# Mutating a minibinder against an XRE family regulator

The target is a DNA-binding XRE family transcriptional regulator from Micrococcales.

Target sequence: MTPQDDAPTTRKPALWRELVGEQLRGRRESRDESLRSVAKRAGVSPQYLSEVERGIKEPSSEILAAIGASLDASLLDLTAGVARRLHGDAVAARRGEYRLAA

Starting minibinder: QSSSFKSAAELFTMAIDKFFEIIFAAEDTSDPEEKNIKLEQALKIYENLVEAKKRENFDDDDLDEEEIEMYFEIMERLLNLLR

The structures and outcomes described here all come from model predictions, so experiments might tell a different story.

## Mutant 1

Q: The starting binder has no reliable placement on the target, so the contacts of its Thr13 (helix 1) and Glu66 (helix 3) are unknown. What do T13A and E66D do?

A: The mutant ranks about the same, and the starting design stays. Its placement is still uncertain, leaving no contacts to interpret.

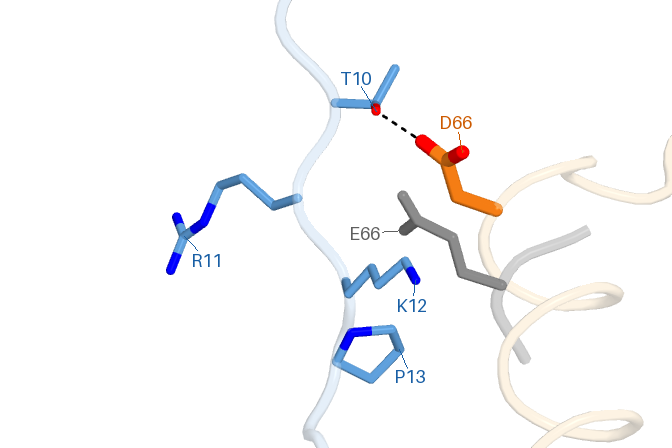
E66D is shown with target Thr10, Arg11, Lys12 and Pro13, with the old side chain gray, the new one orange and target residues blue. Only one of the repeated predictions is pictured each time, with dashes for its possible hydrogen bonds; the text goes by what most predictions agree on, which may be fewer bonds.

## Mutant 2

Q: Binder Phe20 (helix 1) and Arg77 (helix 3) likewise have no assignable partners. How does the starting design respond to F20Y and R77H?

A: It ranks worse, and neither mutation is kept. Without a trustworthy pose for either design, the cause remains open.

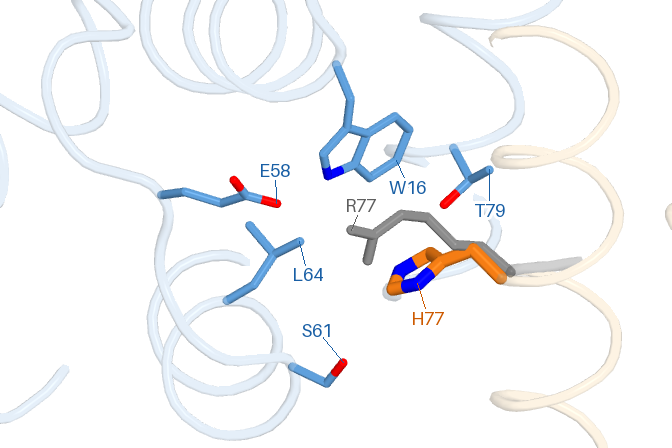
R77H is shown with target Trp16, Glu58, Ser61, Leu64 and Thr79.

## Mutant 3

Q: Y71R and I74V change two residues a turn apart on helix 3, neither with defined contacts in the starting design. What follows?

A: This mutant ranks far better and becomes the best design so far. The binder now has a well-defined predicted pose. Its Val74 nestles against target Trp16, Ala83 and Leu86, while its Arg71 lies against Leu86 despite the positive charge of target Arg94 nearby. The smaller valine may fit this hydrophobic patch more easily, or removing the tyrosine ring may make room, but the two effects cannot be separated.

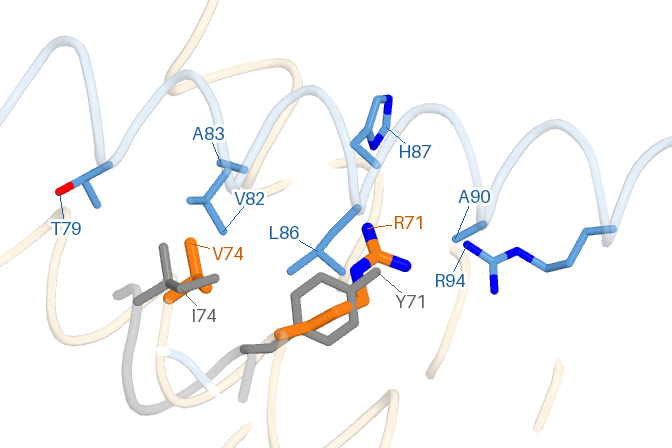
Y71R and I74V are shown with target residues including Ala83, Leu86, His87 and Arg94.

## Mutant 4

Q: In the new pose, binder Glu10 (helix 1) has no lasting target contact, and Glu67 (helix 3) only grazes target Leu86 and Ala90. What comes of E10K and E67S?

A: The pair ranks worse and is dropped. Neither Lys10 nor Ser67 stays in touch with the target. The lost contacts are too faint to explain much, though a less negative binder might be less suited to a site containing several arginines.

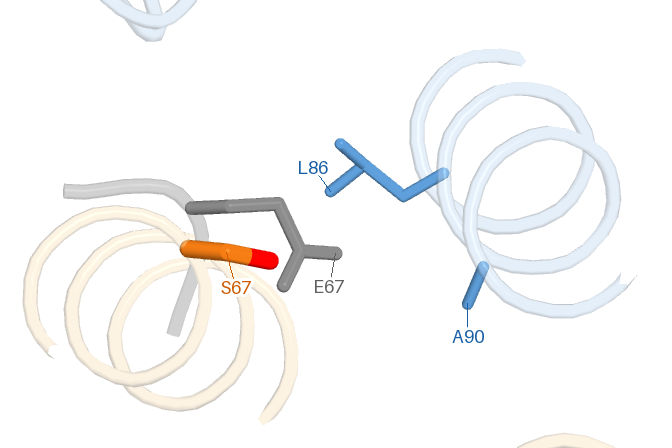
E67S is shown with target Leu86 and Ala90.

## Mutant 5

Q: On helix 1, binder Asp17 rests against target His87 and forms a salt bridge with Arg94, while binder Phe24 covers target Ala83, Arg84 and His87. How do D17E and F24L fare?

A: They rank far worse than the best design so far. Binder Glu17 meets target Ala90 and makes no salt bridge, and binder Leu24 touches target Ala80, Ala83 and Arg84 but misses His87. The pose also shifts, and binder Met70 leaves target Leu15 and Trp16. Although both mutations preserve chemical class, side-chain length and shape probably matter for seating this helix.

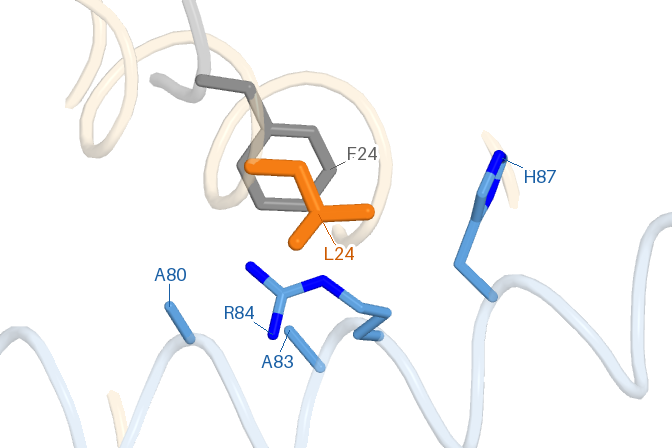
F24L is shown with target Ala80, Ala83, Arg84 and His87.

## Mutant 6

Q: Binder Glu21 (helix 1) leans on target His87, and binder Leu82 (helix 3) on target Leu76. What happens with E21V and L82V?

A: The result ranks far worse. Binder Val21 only brushes target His87, while Val82 still reaches target Leu76. These modest changes hardly explain so large a drop. Valine branches close to the backbone and tends to suit helices poorly, which may contribute.

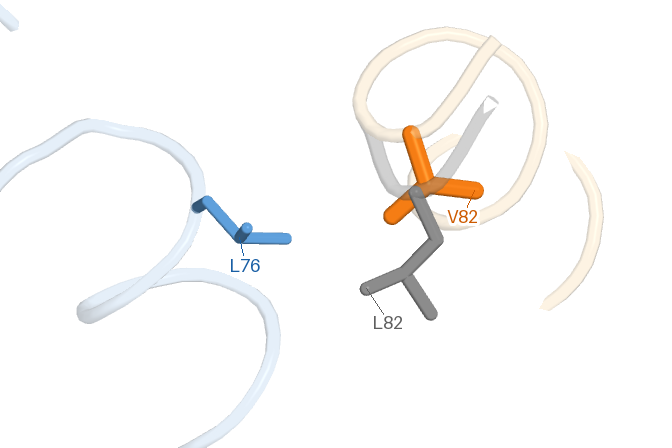
L82V is shown with target Leu76.

## Mutant 7

Q: On helix 3, binder Arg77 lies against target Trp16 and pairs with the charge of Glu58. Its neighbor Leu78 sits on target Thr79 and Ala80. What is the effect of R77I with L78F?

A: The mutant ranks far worse and can no longer be placed reliably. Isoleucine lacks arginine's reach and charge, and phenylalanine may be too bulky for a close approach to the target helix. Either could be responsible.

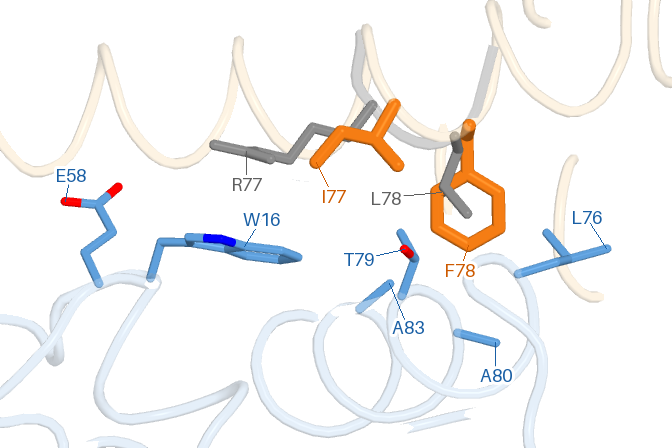
R77I and L78F are shown with target residues including Trp16, Glu58, Thr79 and Ala80.

## Mutant 8

Q: D17R reverses the binder charge facing target Arg94, and F24D puts an acid in place of the ring over target Ala83, Arg84 and His87. Where does this mutant rank?

A: Far worse, and its pose becomes uncertain. An arginine would be expected to repel target Arg94, while aspartate offers little of the nonpolar surface that phenylalanine supplies.

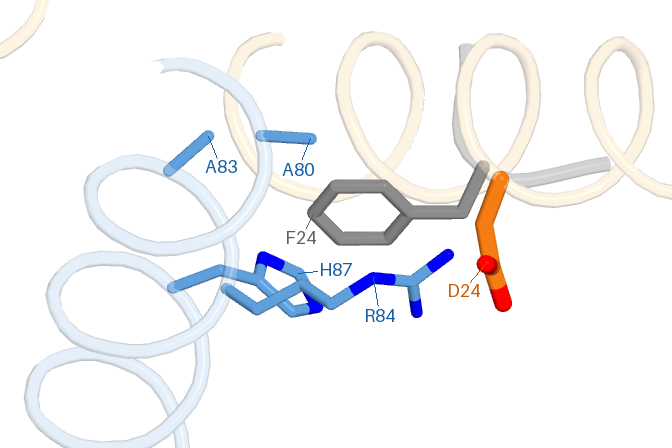
F24D, with the mutant laid onto the earlier design's pose, is shown with target Ala80, Ala83, Arg84 and His87.

## Mutant 9

Q: Binder Glu21 contacts target His87, and binder Glu27, further along helix 1, forms a salt bridge with target Arg84. What do E21N and E27K bring?

A: Together they rank far worse. Binder Lys27 finds a different salt bridge, with target Asp77, and also touches Leu76 and Ala80, while binder Asn21 keeps only faint contact with target His87. A new salt bridge is thus no guarantee of progress. The loss of two negative charges or asparagine's low helix preference may outweigh it.

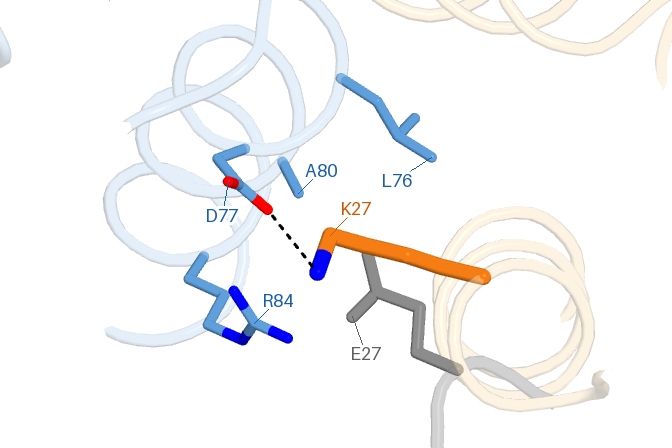
E27K is shown with target Leu76, Asp77, Ala80 and Arg84.

## Mutant 10

Q: Binder Asn48 (helix 2) makes no persistent contact, whereas Met70 (helix 3) touches target Leu15, Trp16, Leu19 and Leu86. How does the design do with N48A and M70L?

A: It ranks better, and both mutations join Y71R and I74V in the best design so far. Binder Leu70 contacts target Ala14, Trp16 and Leu86. Leucine may fill this hydrophobic spot with less flexibility than methionine, and alanine may stabilize helix 2 without touching the target. The gain could come from either.

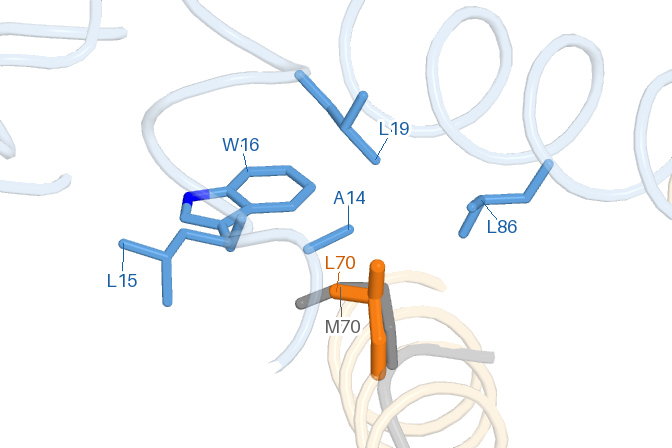
M70L is shown with target Ala14, Leu15, Trp16, Leu19 and Leu86.

## Mutant 11

Q: Neither Thr13 on the binder's helix 1 nor Leu63 in one of its loops engages the target consistently. What results from T13V and L63F?

A: This combination ranks worse. Binder Val13 gains contact with target Arg94, but binder Asp28 loses its salt bridge to target Arg84, and binder Leu78 leaves target Ala80. A subtle rearrangement may cost more than the added contact provides.

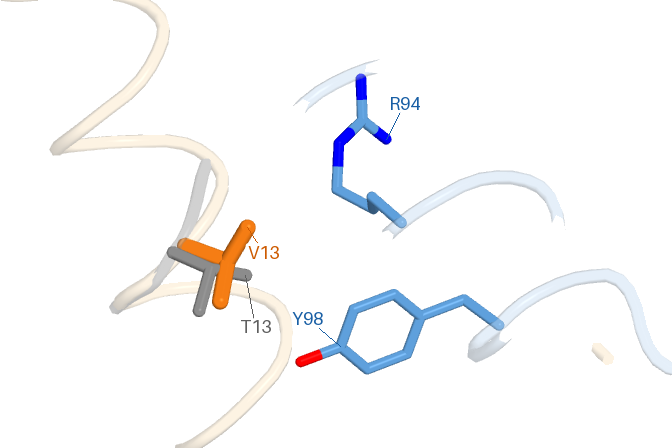
T13V, with the old binder laid onto the new pose, is shown with target Arg94 and Tyr98.

## Mutant 12

Q: Binder Asp17 meets target His87 and Arg94, and binder Leu70 sits among target Ala14, Trp16 and Leu86. What if both become aromatic, through D17Y and L70F?

A: The design ranks far worse, with no dependable pose. Tyrosine cannot supply the negative charge for target Arg94, and a rigid ring may crowd a space that accepts leucine or methionine.

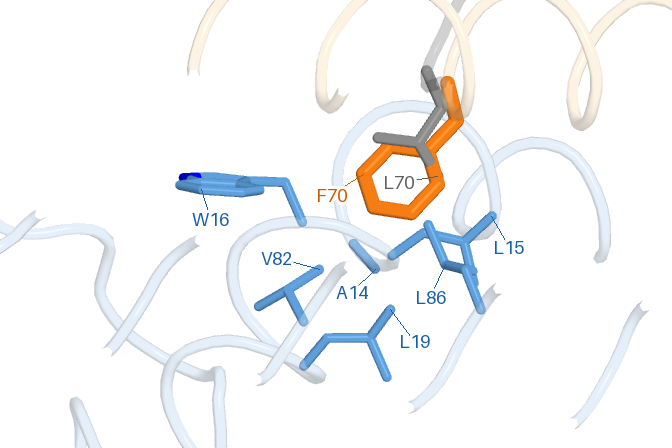
L70F is shown with target Ala14, Leu15, Trp16, Leu19, Val82 and Leu86.

## Mutant 13

Q: F24L changes the binder's ring over target Ala83, Arg84 and His87, while R77E changes its arginine beside target Trp16 and Glu58. How does the pair compare?

A: It ranks far worse, and the binder's position is no longer clear. Binder Glu77 would probably repel target Glu58. F24L has now appeared in two poorly ranked mutants, which suggests that the ring matters, though neither tests it alone.

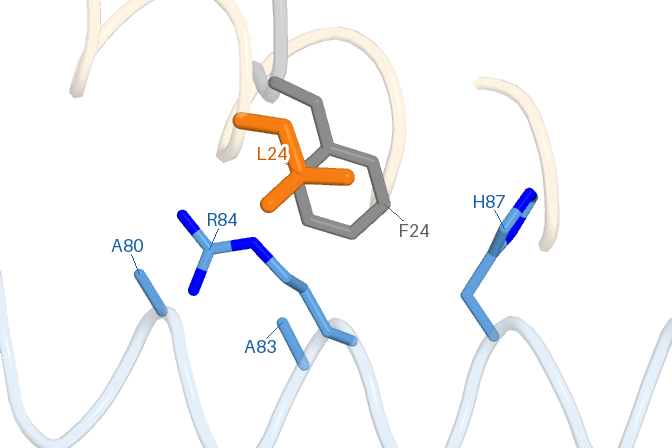
F24L is shown with target Ala80, Ala83, Arg84 and His87.

## Mutant 14

Q: Binder Glu73 (helix 3) just brushes target Trp16, the ring that binder Arg77 rests on while bridging to target Glu58. What do E73D and R77W do?

A: They leave the design ranking far worse and without a settled pose. Tryptophan is uncharged and may be too wide to take arginine's place, and aspartate shortens the reach of position 73 while being less favorable in a helix.

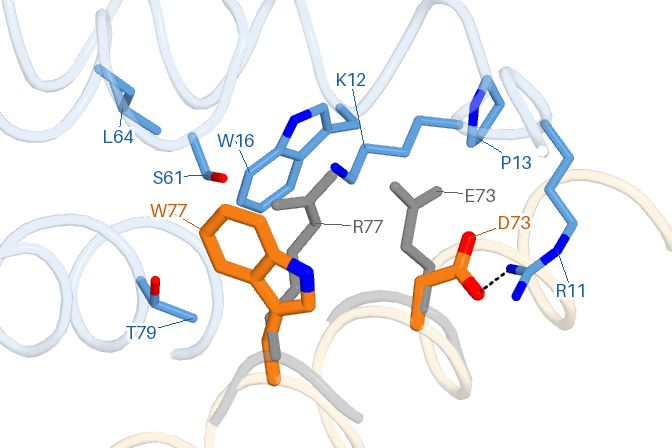
E73D and R77W are shown with target residues including Arg11, Pro13, Trp16 and Thr79.

## Mutant 15

Q: Binder Phe20 presses against target Ala83 and His87, and binder Arg77 engages target Trp16 and Glu58. What is the outcome of F20I with R77Q?

A: The mutant ranks far worse, and its placement is too uncertain to read contacts from. Isoleucine may be a poor substitute for a flat ring against target His87, and glutamine retains some of arginine's length but none of its charge.

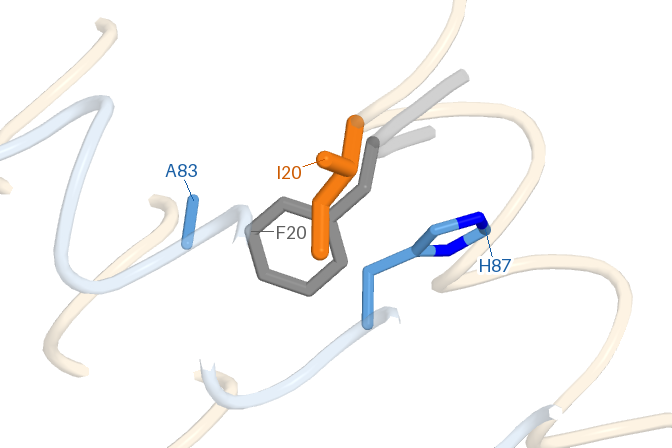
F20I is shown with target Ala83 and His87.

## Mutant 16

Q: Binder Glu27 pairs with target Arg84 but also lies near the like-charged target Asp77. What happens when E27Q is combined with R77K, at the position facing target Trp16 and Glu58?

A: The ranking is essentially unchanged, so the best design so far stays. Binder Gln27 touches target Leu76, binder Lys77 holds on to target Trp16, and both salt bridges disappear. A long, positive side chain beside the tryptophan may matter more than the link to target Glu58. At binder position 27, relief from repulsion may offset the lost attraction.

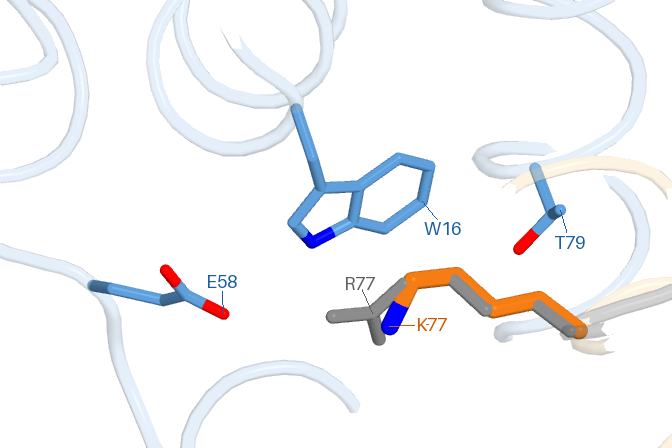
R77K is shown with target Trp16, Glu58 and Thr79.

## Mutant 17

Q: Binder Asp17 and Phe24 both contact target His87, the first also reaching target Arg94 and the second Ala83 and Arg84. How do D17W and F24H turn out?

A: They rank far worse, and no convincing pose emerges. Tryptophan replaces a small salt-bridging acid with neutral bulk, and histidine, though aromatic, may be too small or polar to stand in for phenylalanine.

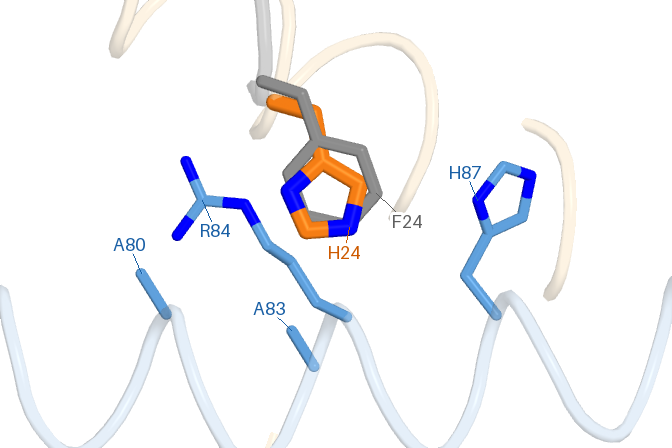
F24H is shown with target Ala80, Ala83, Arg84 and His87.

## Mutant 18

Q: Binder Glu27 lies between attraction to target Arg84 and repulsion from target Asp77, and binder Glu73 only skims target Trp16. What do E27I and E73M change?

A: The mutant ranks better, and both mutations are kept. Binder Met73 settles against target Trp16, while binder Ile27 lightly touches target Leu76, Ala80 and Arg84. The salt bridges from binder positions 27 and 77 are gone, as is the contact between binder Glu21 and target His87. Fuller nonpolar cover of the tryptophan and less repulsion near target Asp77 may more than compensate, though neither mutation is tested alone.

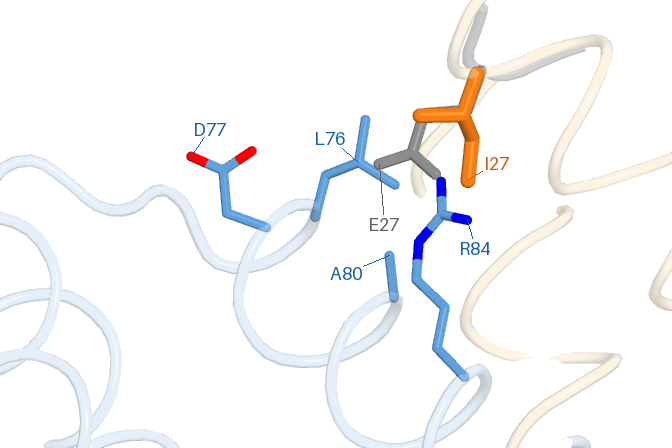
E27I is shown with target Leu76, Asp77, Ala80 and Arg84.

## What the predictions favor

The best design overall is mutant 18, which carries E27I, N48A, M70L, Y71R, E73M and I74V. It ranks far better than the start and has a confidently predicted interface.

Final sequence: QSSSFKSAAELFTMAIDKFFEIIFAAIDTSDPEEKNIKLEQALKIYEALVEAKKRENFDDDDLDEEEIELRFMVMERLLNLLR

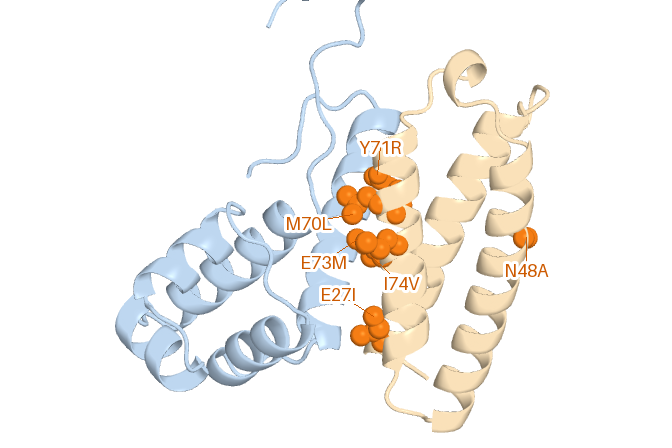
The whole final complex is shown with the target pale blue, the binder pale orange and side chains that differ from the start as orange spheres.

The predictions favor a binder that presents two helices. On helix 3, Leu70, Met73 and the compact Val74 gather around target Trp16, joined by a long, positive side chain at position 77, where arginine and apparently lysine serve. Binder Arg71 lies against target Leu86 and hydrogen-bonds to its backbone. Binder Leu78, Leu81 and Leu82 extend the nonpolar strip across target Leu75, Leu76, Thr79 and Ala80.

On helix 1, the favored arrangement puts the rings of Phe20 and Phe24 over target Ala83 and His87. Acids flank them, with binder Asp17 paired to target Arg94 and binder Asp28 to target Arg84.

Because the mutations come in pairs, cautions about single positions are inferences. The predictions argue against replacing binder Asp17, Glu21 or either of those phenylalanines, putting aromatic bulk at 70 or 78, and removing the positive charge at 77. They favor close-fitting aliphatic side chains around target Trp16 and Leu86, even where a salt bridge elsewhere is given up.